Nanobody variants against tRNA1(Val) (adenine(37)-N6)-methyltransferase

The target is tRNA1(Val) (adenine(37)-N6)-methyltransferase from Eubacteriales: MNELLKDGERIDEIGFGNLRLIQKPEDFCYGIDAVLLATFAQVKKRGRAVDLGTGTGIIPLILSHRTEASELVGVEIQKDSYERGLRNISLNDLSERVSIINTDIKLLTKDKKLSPGSFDTVLSNPPYVSGNGGLKNKMAAKTIARHETTAGLADFIREAALLLKDRGDFYLVHRPNRLVDICTLSRKNKLEPKELMFVSPNRTAAPNILLLHCVKNGRPELKFLDPLFVYDEEGNYTEEILKRYERI

The starting nanobody, numbered sequentially along its chain, is the first parent: DVQLVESGGGLVQPGGSLRLSCAASGFTSIINGMGWFRQAPGKEREFIGSINFITGSTFYAVSEKGRFTISRDNSKNTLYLQMNSLRPEDTAVYYCAAVNPFFSGDPEYYWGQGTLVTVSS

Every structure and binding outcome here is a computed prediction, and none has been checked by experiment.

The first candidate carries V99E and F103W in CDR3. In the parent, V99 rests against target F28 and C29, and F103 lies against target R175. Predicted affinity falls, and no reliable binding pose emerges. Burying a charge beside target F28 may be costly, or tryptophan may be too large for position 103.

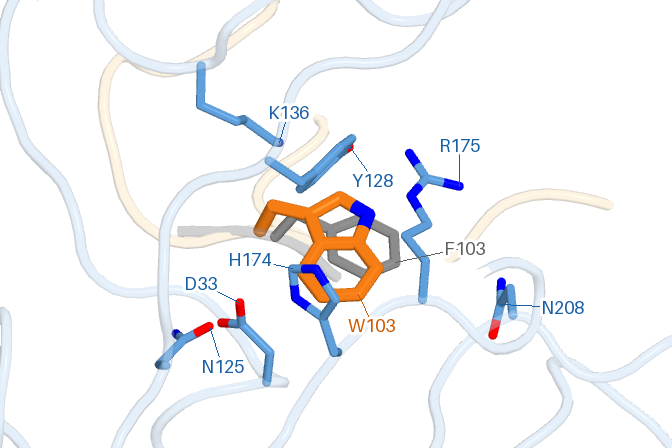
F103W near target D33, Y128 and R175, with the old side chain gray, the new one orange and target residues blue. Each close-up shows one of several predicted models, with close polar atoms joined by dashes; the text goes by what most predictions agree on, which may be fewer bonds.

Next come S50D and N52D in CDR2, with Y110F in CDR3. S50 touches target F28, while the other two make no lasting contact. This is a poorer predicted binder, with no dependable placement on the target. The added acids may be unwelcome so close to an aromatic surface.

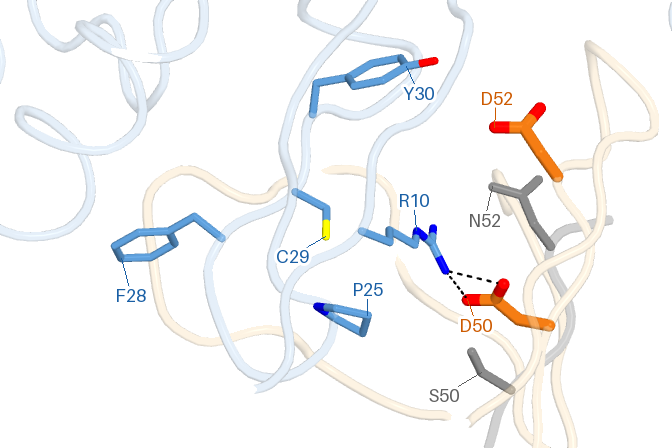
S50D and N52D near target R10, F28 and Y30.

F27L in CDR1 is combined with P101Y and D106G in CDR3. F27 grazes target P201, N202 and A205, P101 brushes target Y30 through D33, and D106 has no regular partner. Predicted affinity drops and the pose is uncertain. Tyrosine may crowd position 101, but such faint contacts do not settle the cause.

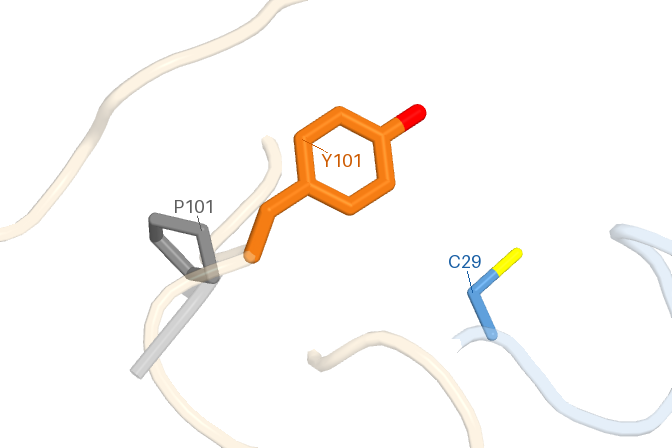
P101Y beside target C29.

Another candidate pairs I31Y in CDR1 with S104T in CDR3. I31 only skims target Y231, whereas S104 hydrogen-bonds to target D33 through its backbone and to target D33 and N125 through its side chain. The result is a poorer predicted binder without a settled pose. Threonine keeps the hydroxyl, but its extra methyl may not fit this polar site, and the tyrosine could also be responsible.

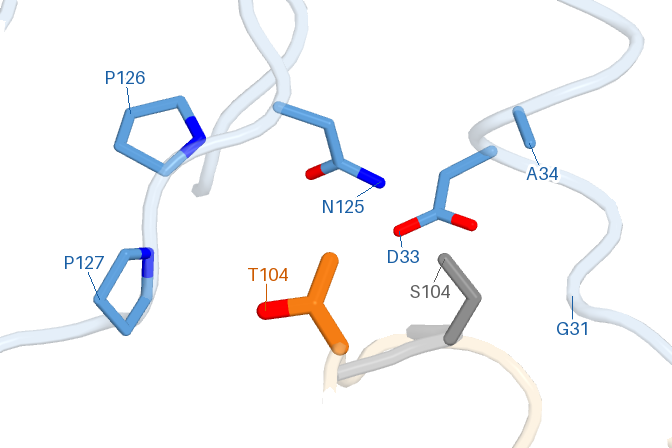
S104T among target D33, N125 and P127.

S104Y changes the same hydrogen-bonding serine, alongside M34W in CDR1, where methionine lightly touches target F28. Predicted affinity falls, and the nanobody cannot be placed with confidence. Both replacements add bulk, and a tyrosine hydroxyl probably reaches too far to reproduce serine's bonds.

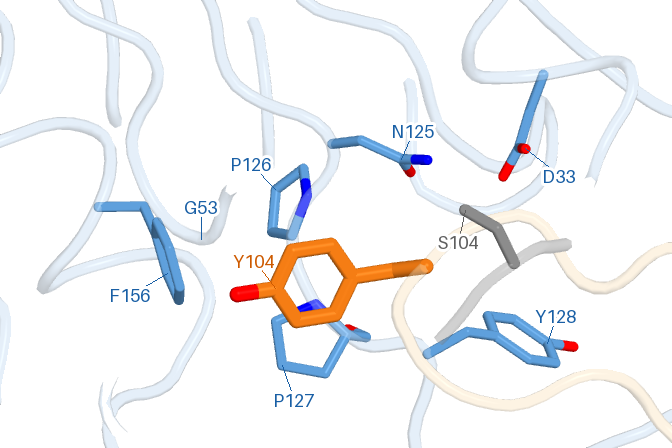
S104Y, laid onto the parent's pose, near target D33, N125 and Y128.

I54W alters a CDR2 residue that leans on target Y237, and E108L alters a CDR3 residue at the fringe of target N137 and R175. Together they make a poorer predicted binder whose pose is unresolved. The indole may be awkward beside target Y237, or the loss of an acid near target R175 may matter.

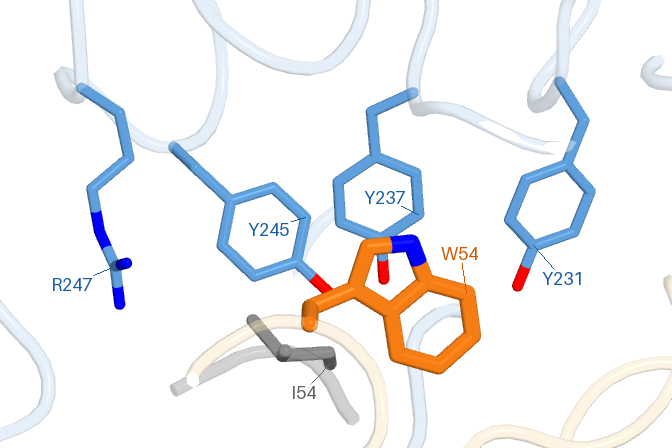
I54W, laid onto the parent's pose, near target Y237, Y245 and R247.

I30S in CDR1 and I54Q in CDR2 replace isoleucines that contact target P201 and Y237, respectively. Predicted affinity declines, with no trustworthy pose. Both replacements put polar groups against rings that plausibly prefer a hydrocarbon partner. The starting sequence remains the parent.

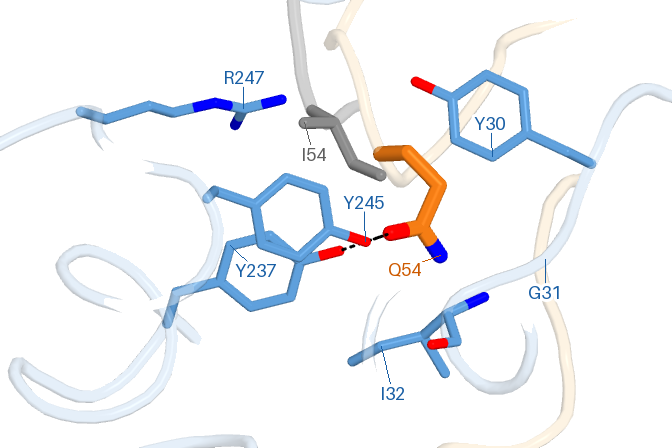
I54Q near target I32, Y237 and Y245.

The next candidate carries F59I in CDR2 with G105S and Y109F in CDR3. F59 lies against target R10, G105 has no steady partner, and Y109 contacts target F28 while its backbone hydrogen-bonds to target N137. Predicted affinity rises, and this becomes the parent.

I59 now touches target R10 and D12. S105 sits against target P127 and hydrogen-bonds to the backbone of target Y128, and F109 keeps target F28 but gives up the bond to N137. Elsewhere, I54 reaches target I32, T55 meets target Y245 and S57 bonds to target D12, while S104 lets go of target N125. Serine may anchor CDR3 while isoleucine lets CDR2 settle closer, but the gain belongs to the three replacements together.

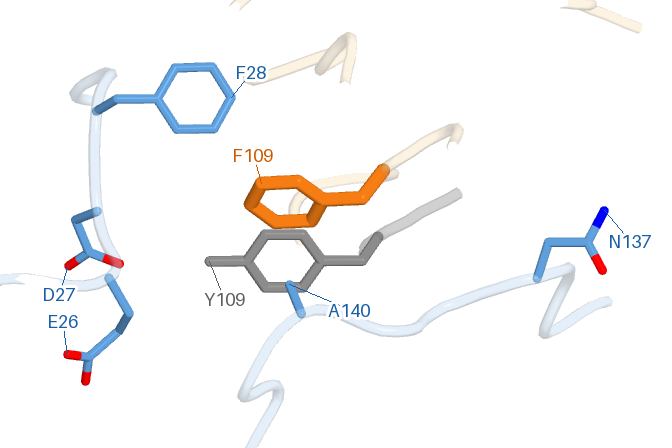
Y109F near target D27, F28 and N137.

On this parent, I59F restores phenylalanine at the position touching target R10 and D12. It comes with P101S, where proline now contacts target C29 and shares a backbone-to-backbone hydrogen bond with target I32. Predicted affinity is essentially unchanged, so the parent stays. F59 contacts target D12 and E13, and S101 keeps the backbone bond without touching target C29. Framework F47 gains target P25, and S57 loses its bond to target D12. These small exchanges may cancel out.

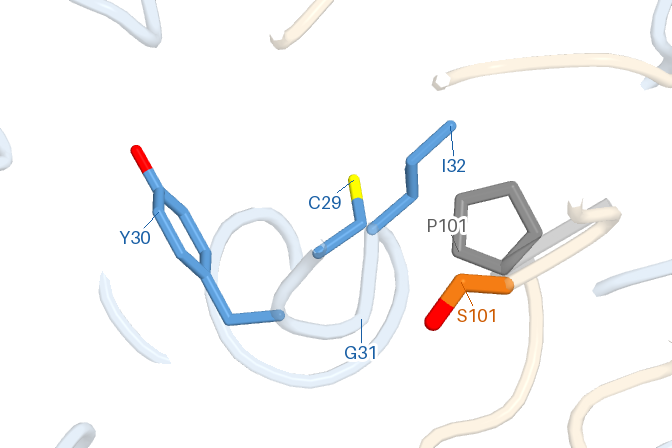
P101S beside target C29, Y30 and I32.

G33L in CDR1 is tried with I59Y and F103W. G33 scarcely meets target F28, I59 contacts target R10 and D12, and F103 rests on target R175 and I209. This is a far poorer predicted binder, lacking a reliable pose. All three residues grow, so crowding is plausible. F103W has now appeared in two unfavorable candidates, though never alone.

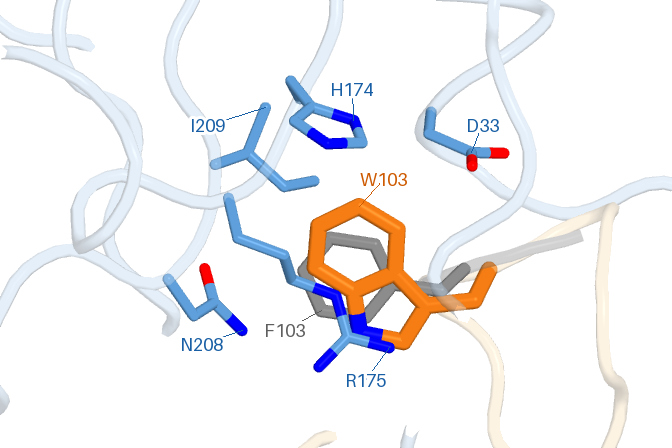
F103W near target R175, N208 and I209.

I59Y next appears with S50L and S105G. S50 touches target F28, I59 lies on target R10 and D12, and S105 engages target P127 and the Y128 backbone. Predicted affinity falls steeply, leaving no clear pose. Glycine cannot supply serine's side-chain hydrogen bond, and the larger CDR2 residues may add strain.

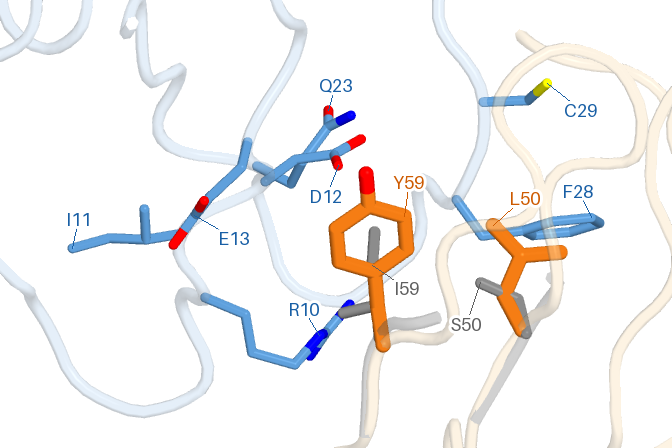
I59Y and S50L, laid onto the parent's pose, near target R10, D12 and F28.

S104E and F109L change the serine bonded to target D33 and the ring against target F28. The candidate is a much poorer predicted binder, and its placement is uncertain. Glutamate beside an aspartate probably brings repulsion as well as bulk, while leucine may cover target F28 less well than a flat ring.

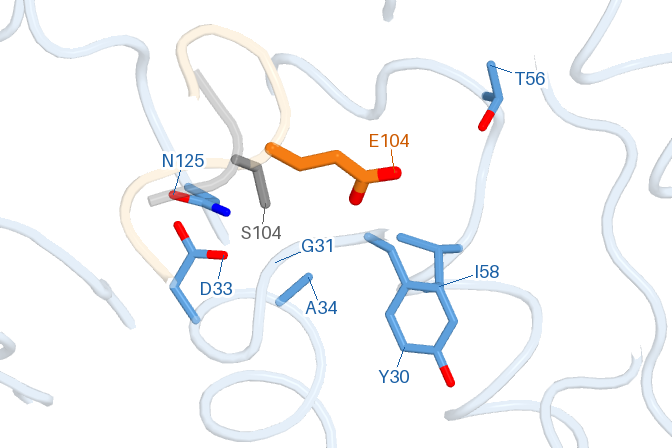
S104E near target D33, A34 and N125.

I31P, S50N and F53H span CDR1 and CDR2. In the parent, the I31 backbone hydrogen-bonds to target Y231, S50 contacts target F28, and F53 rests on target Y237. Predicted affinity falls, and the nanobody shifts on the target. P31 has no lasting contact, N50 keeps target F28 and bonds to the target's P25 backbone, and H53 moves to target C29 and the Y30 backbone. F47 trades target R10 and F28 for P25 and E26, and I54 loses target I32. The new polar bonds apparently do not repay the contacts given up.

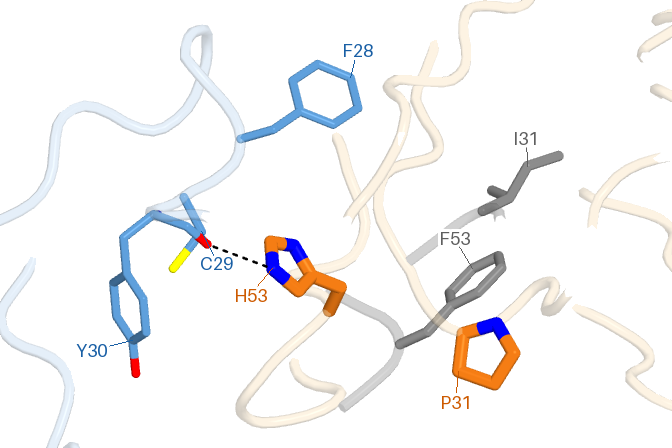
F53H and I31P, with the parent laid onto the new pose and target F28, C29 and Y30 drawn.

P101S is now paired with its CDR3 neighbor, F102W. P101 touches target C29 and bonds to the target's I32 backbone. F102 sits among target I32, N208, I209 and V230, with a backbone-to-backbone bond to target D33. Predicted affinity rises sharply, making this the new parent.

Both backbone bonds survive, and S101 still touches target C29. W102 keeps target I32, N208 and V230 and exchanges I209 for P201, while S57 loses its bond to target D12. The larger ring may fill this mostly hydrophobic hollow more completely. P101S made little apparent difference alongside I59F, but F102W is never tested alone, so the credit goes to the pair.

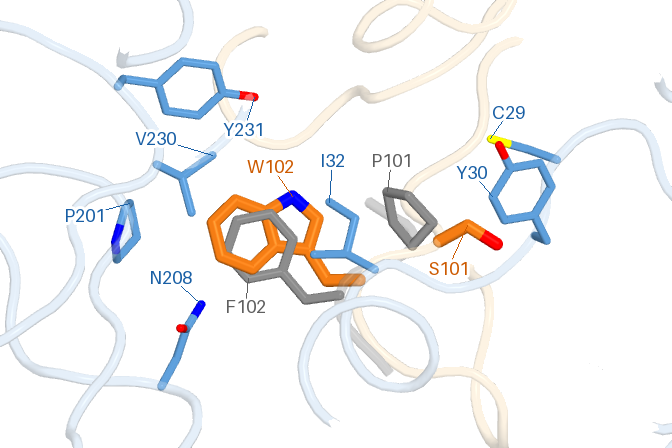
F102W and P101S near target C29, I32, P201 and V230.

I54M and T55L alter adjacent CDR2 residues. I54 lies among target I32, Y237 and Y245, while T55 contacts target Y245 and R247 and bonds to the latter through its backbone. A far poorer predicted binder results. M54 keeps its partners and adds target I241 and a backbone bond to R247. L55 contacts target I14, Y30 and Y245 but leaves R247, and I59 loses target R10. The contacts do not explain so large a fall.

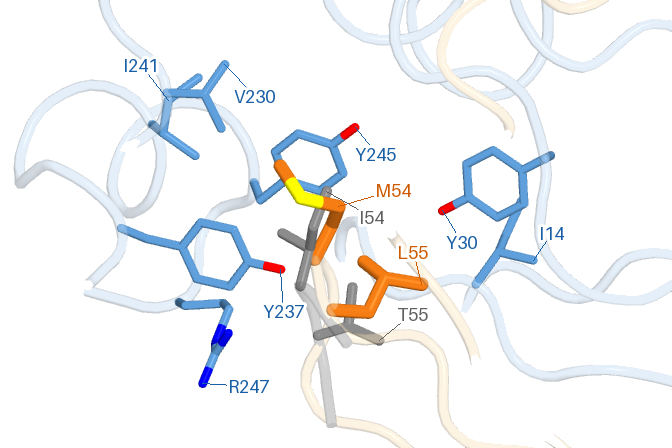
I54M and T55L near target I14, Y237, Y245 and R247.

F53L and F103S replace two aromatic residues, the first against target Y237 and the second among target Y128, R175, N208 and I209. Predicted affinity goes down. L53 still reaches target Y237, but S103 retains only target Y128. CDR1 contacts rearrange, and S101 loses target C29. The space left by the ring at 103 is a plausible cause, although F53L may contribute.

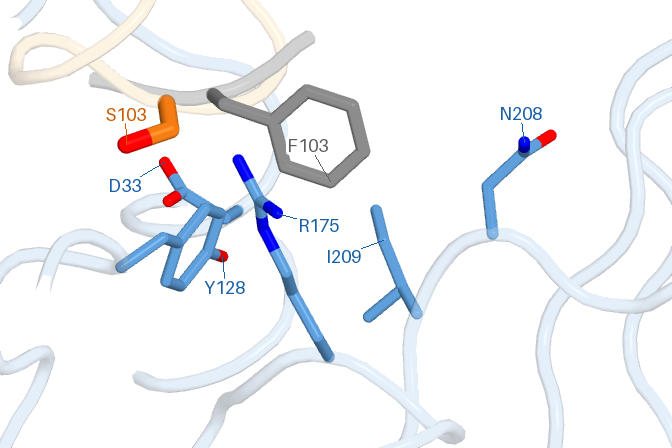
F103S near target Y128, R175, N208 and I209.

S50R and T55W enlarge the serine against target F28 and the threonine against target Y245 and R247. Predicted affinity falls a long way. R50 forms a salt bridge with target D12 and both touches target F28 and bonds to its backbone. W55 contacts target I14, F16 and Y245 and bonds to the I14 backbone. Other contacts appear too, but I54 loses target I32 and S101 loses target C29. The bulky residues may win outer contacts at the expense of central ones, though the size of the fall is hard to explain.

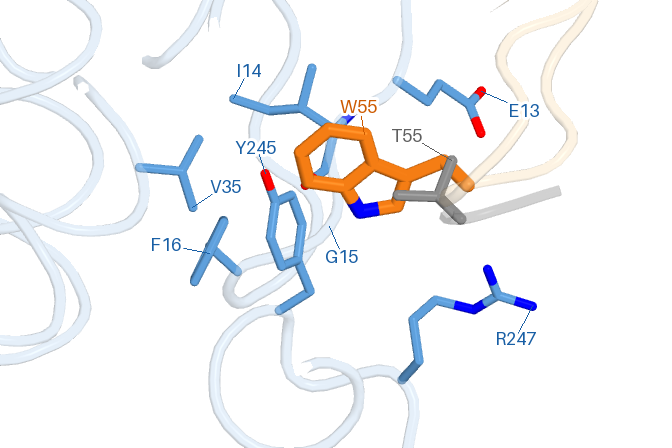
T55W near target I14, F16, Y245 and R247.

The best design overall carries F59I, P101S, F102W, G105S and Y109F, and is a far better predicted binder than the start: DVQLVESGGGLVQPGGSLRLSCAASGFTSIINGMGWFRQAPGKEREFIGSINFITGSTIYAVSEKGRFTISRDNSKNTLYLQMNSLRPEDTAVYYCAAVNSWFSSDPEFYWGQGTLVTVSS

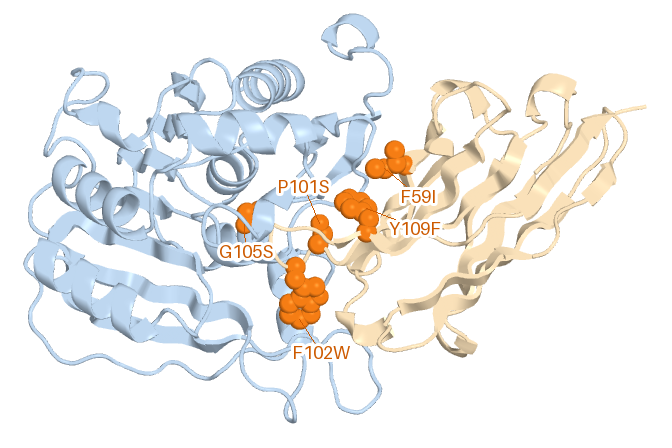
The final complex, with the target pale blue, the nanobody pale orange and side chains that differ from the start as orange spheres.

The predictions favor a CDR3 that sets large aromatic residues beside small polar ones. Binder positions 101 and 102 pair their backbones with target I32 and D33. Tryptophan at 102 suits the hollow lined by target I32, P201, N208 and V230, and phenylalanine at 103 spans target Y128, R175, N208 and I209. Serines at 104 and 105 bond to target D33 and the Y128 backbone. Every candidate with a larger residue at 104 has lower predicted affinity, though each also carries another replacement.

Around target F28, the favored surface is mostly hydrophobic, built from binder F37, F47, A97, V99 and F109 with a small serine at 50. In CDR2, the predictions favor F53, I54 and T55 against the patch formed by target I32, Y237, Y245 and R247, and isoleucine at 59 against target R10 and D12.

They disfavor combinations that place charge beside target F28, enlarge binder positions 50 or 55, or replace I54 or F103. Added contacts, even a salt bridge, do not ensure higher predicted affinity.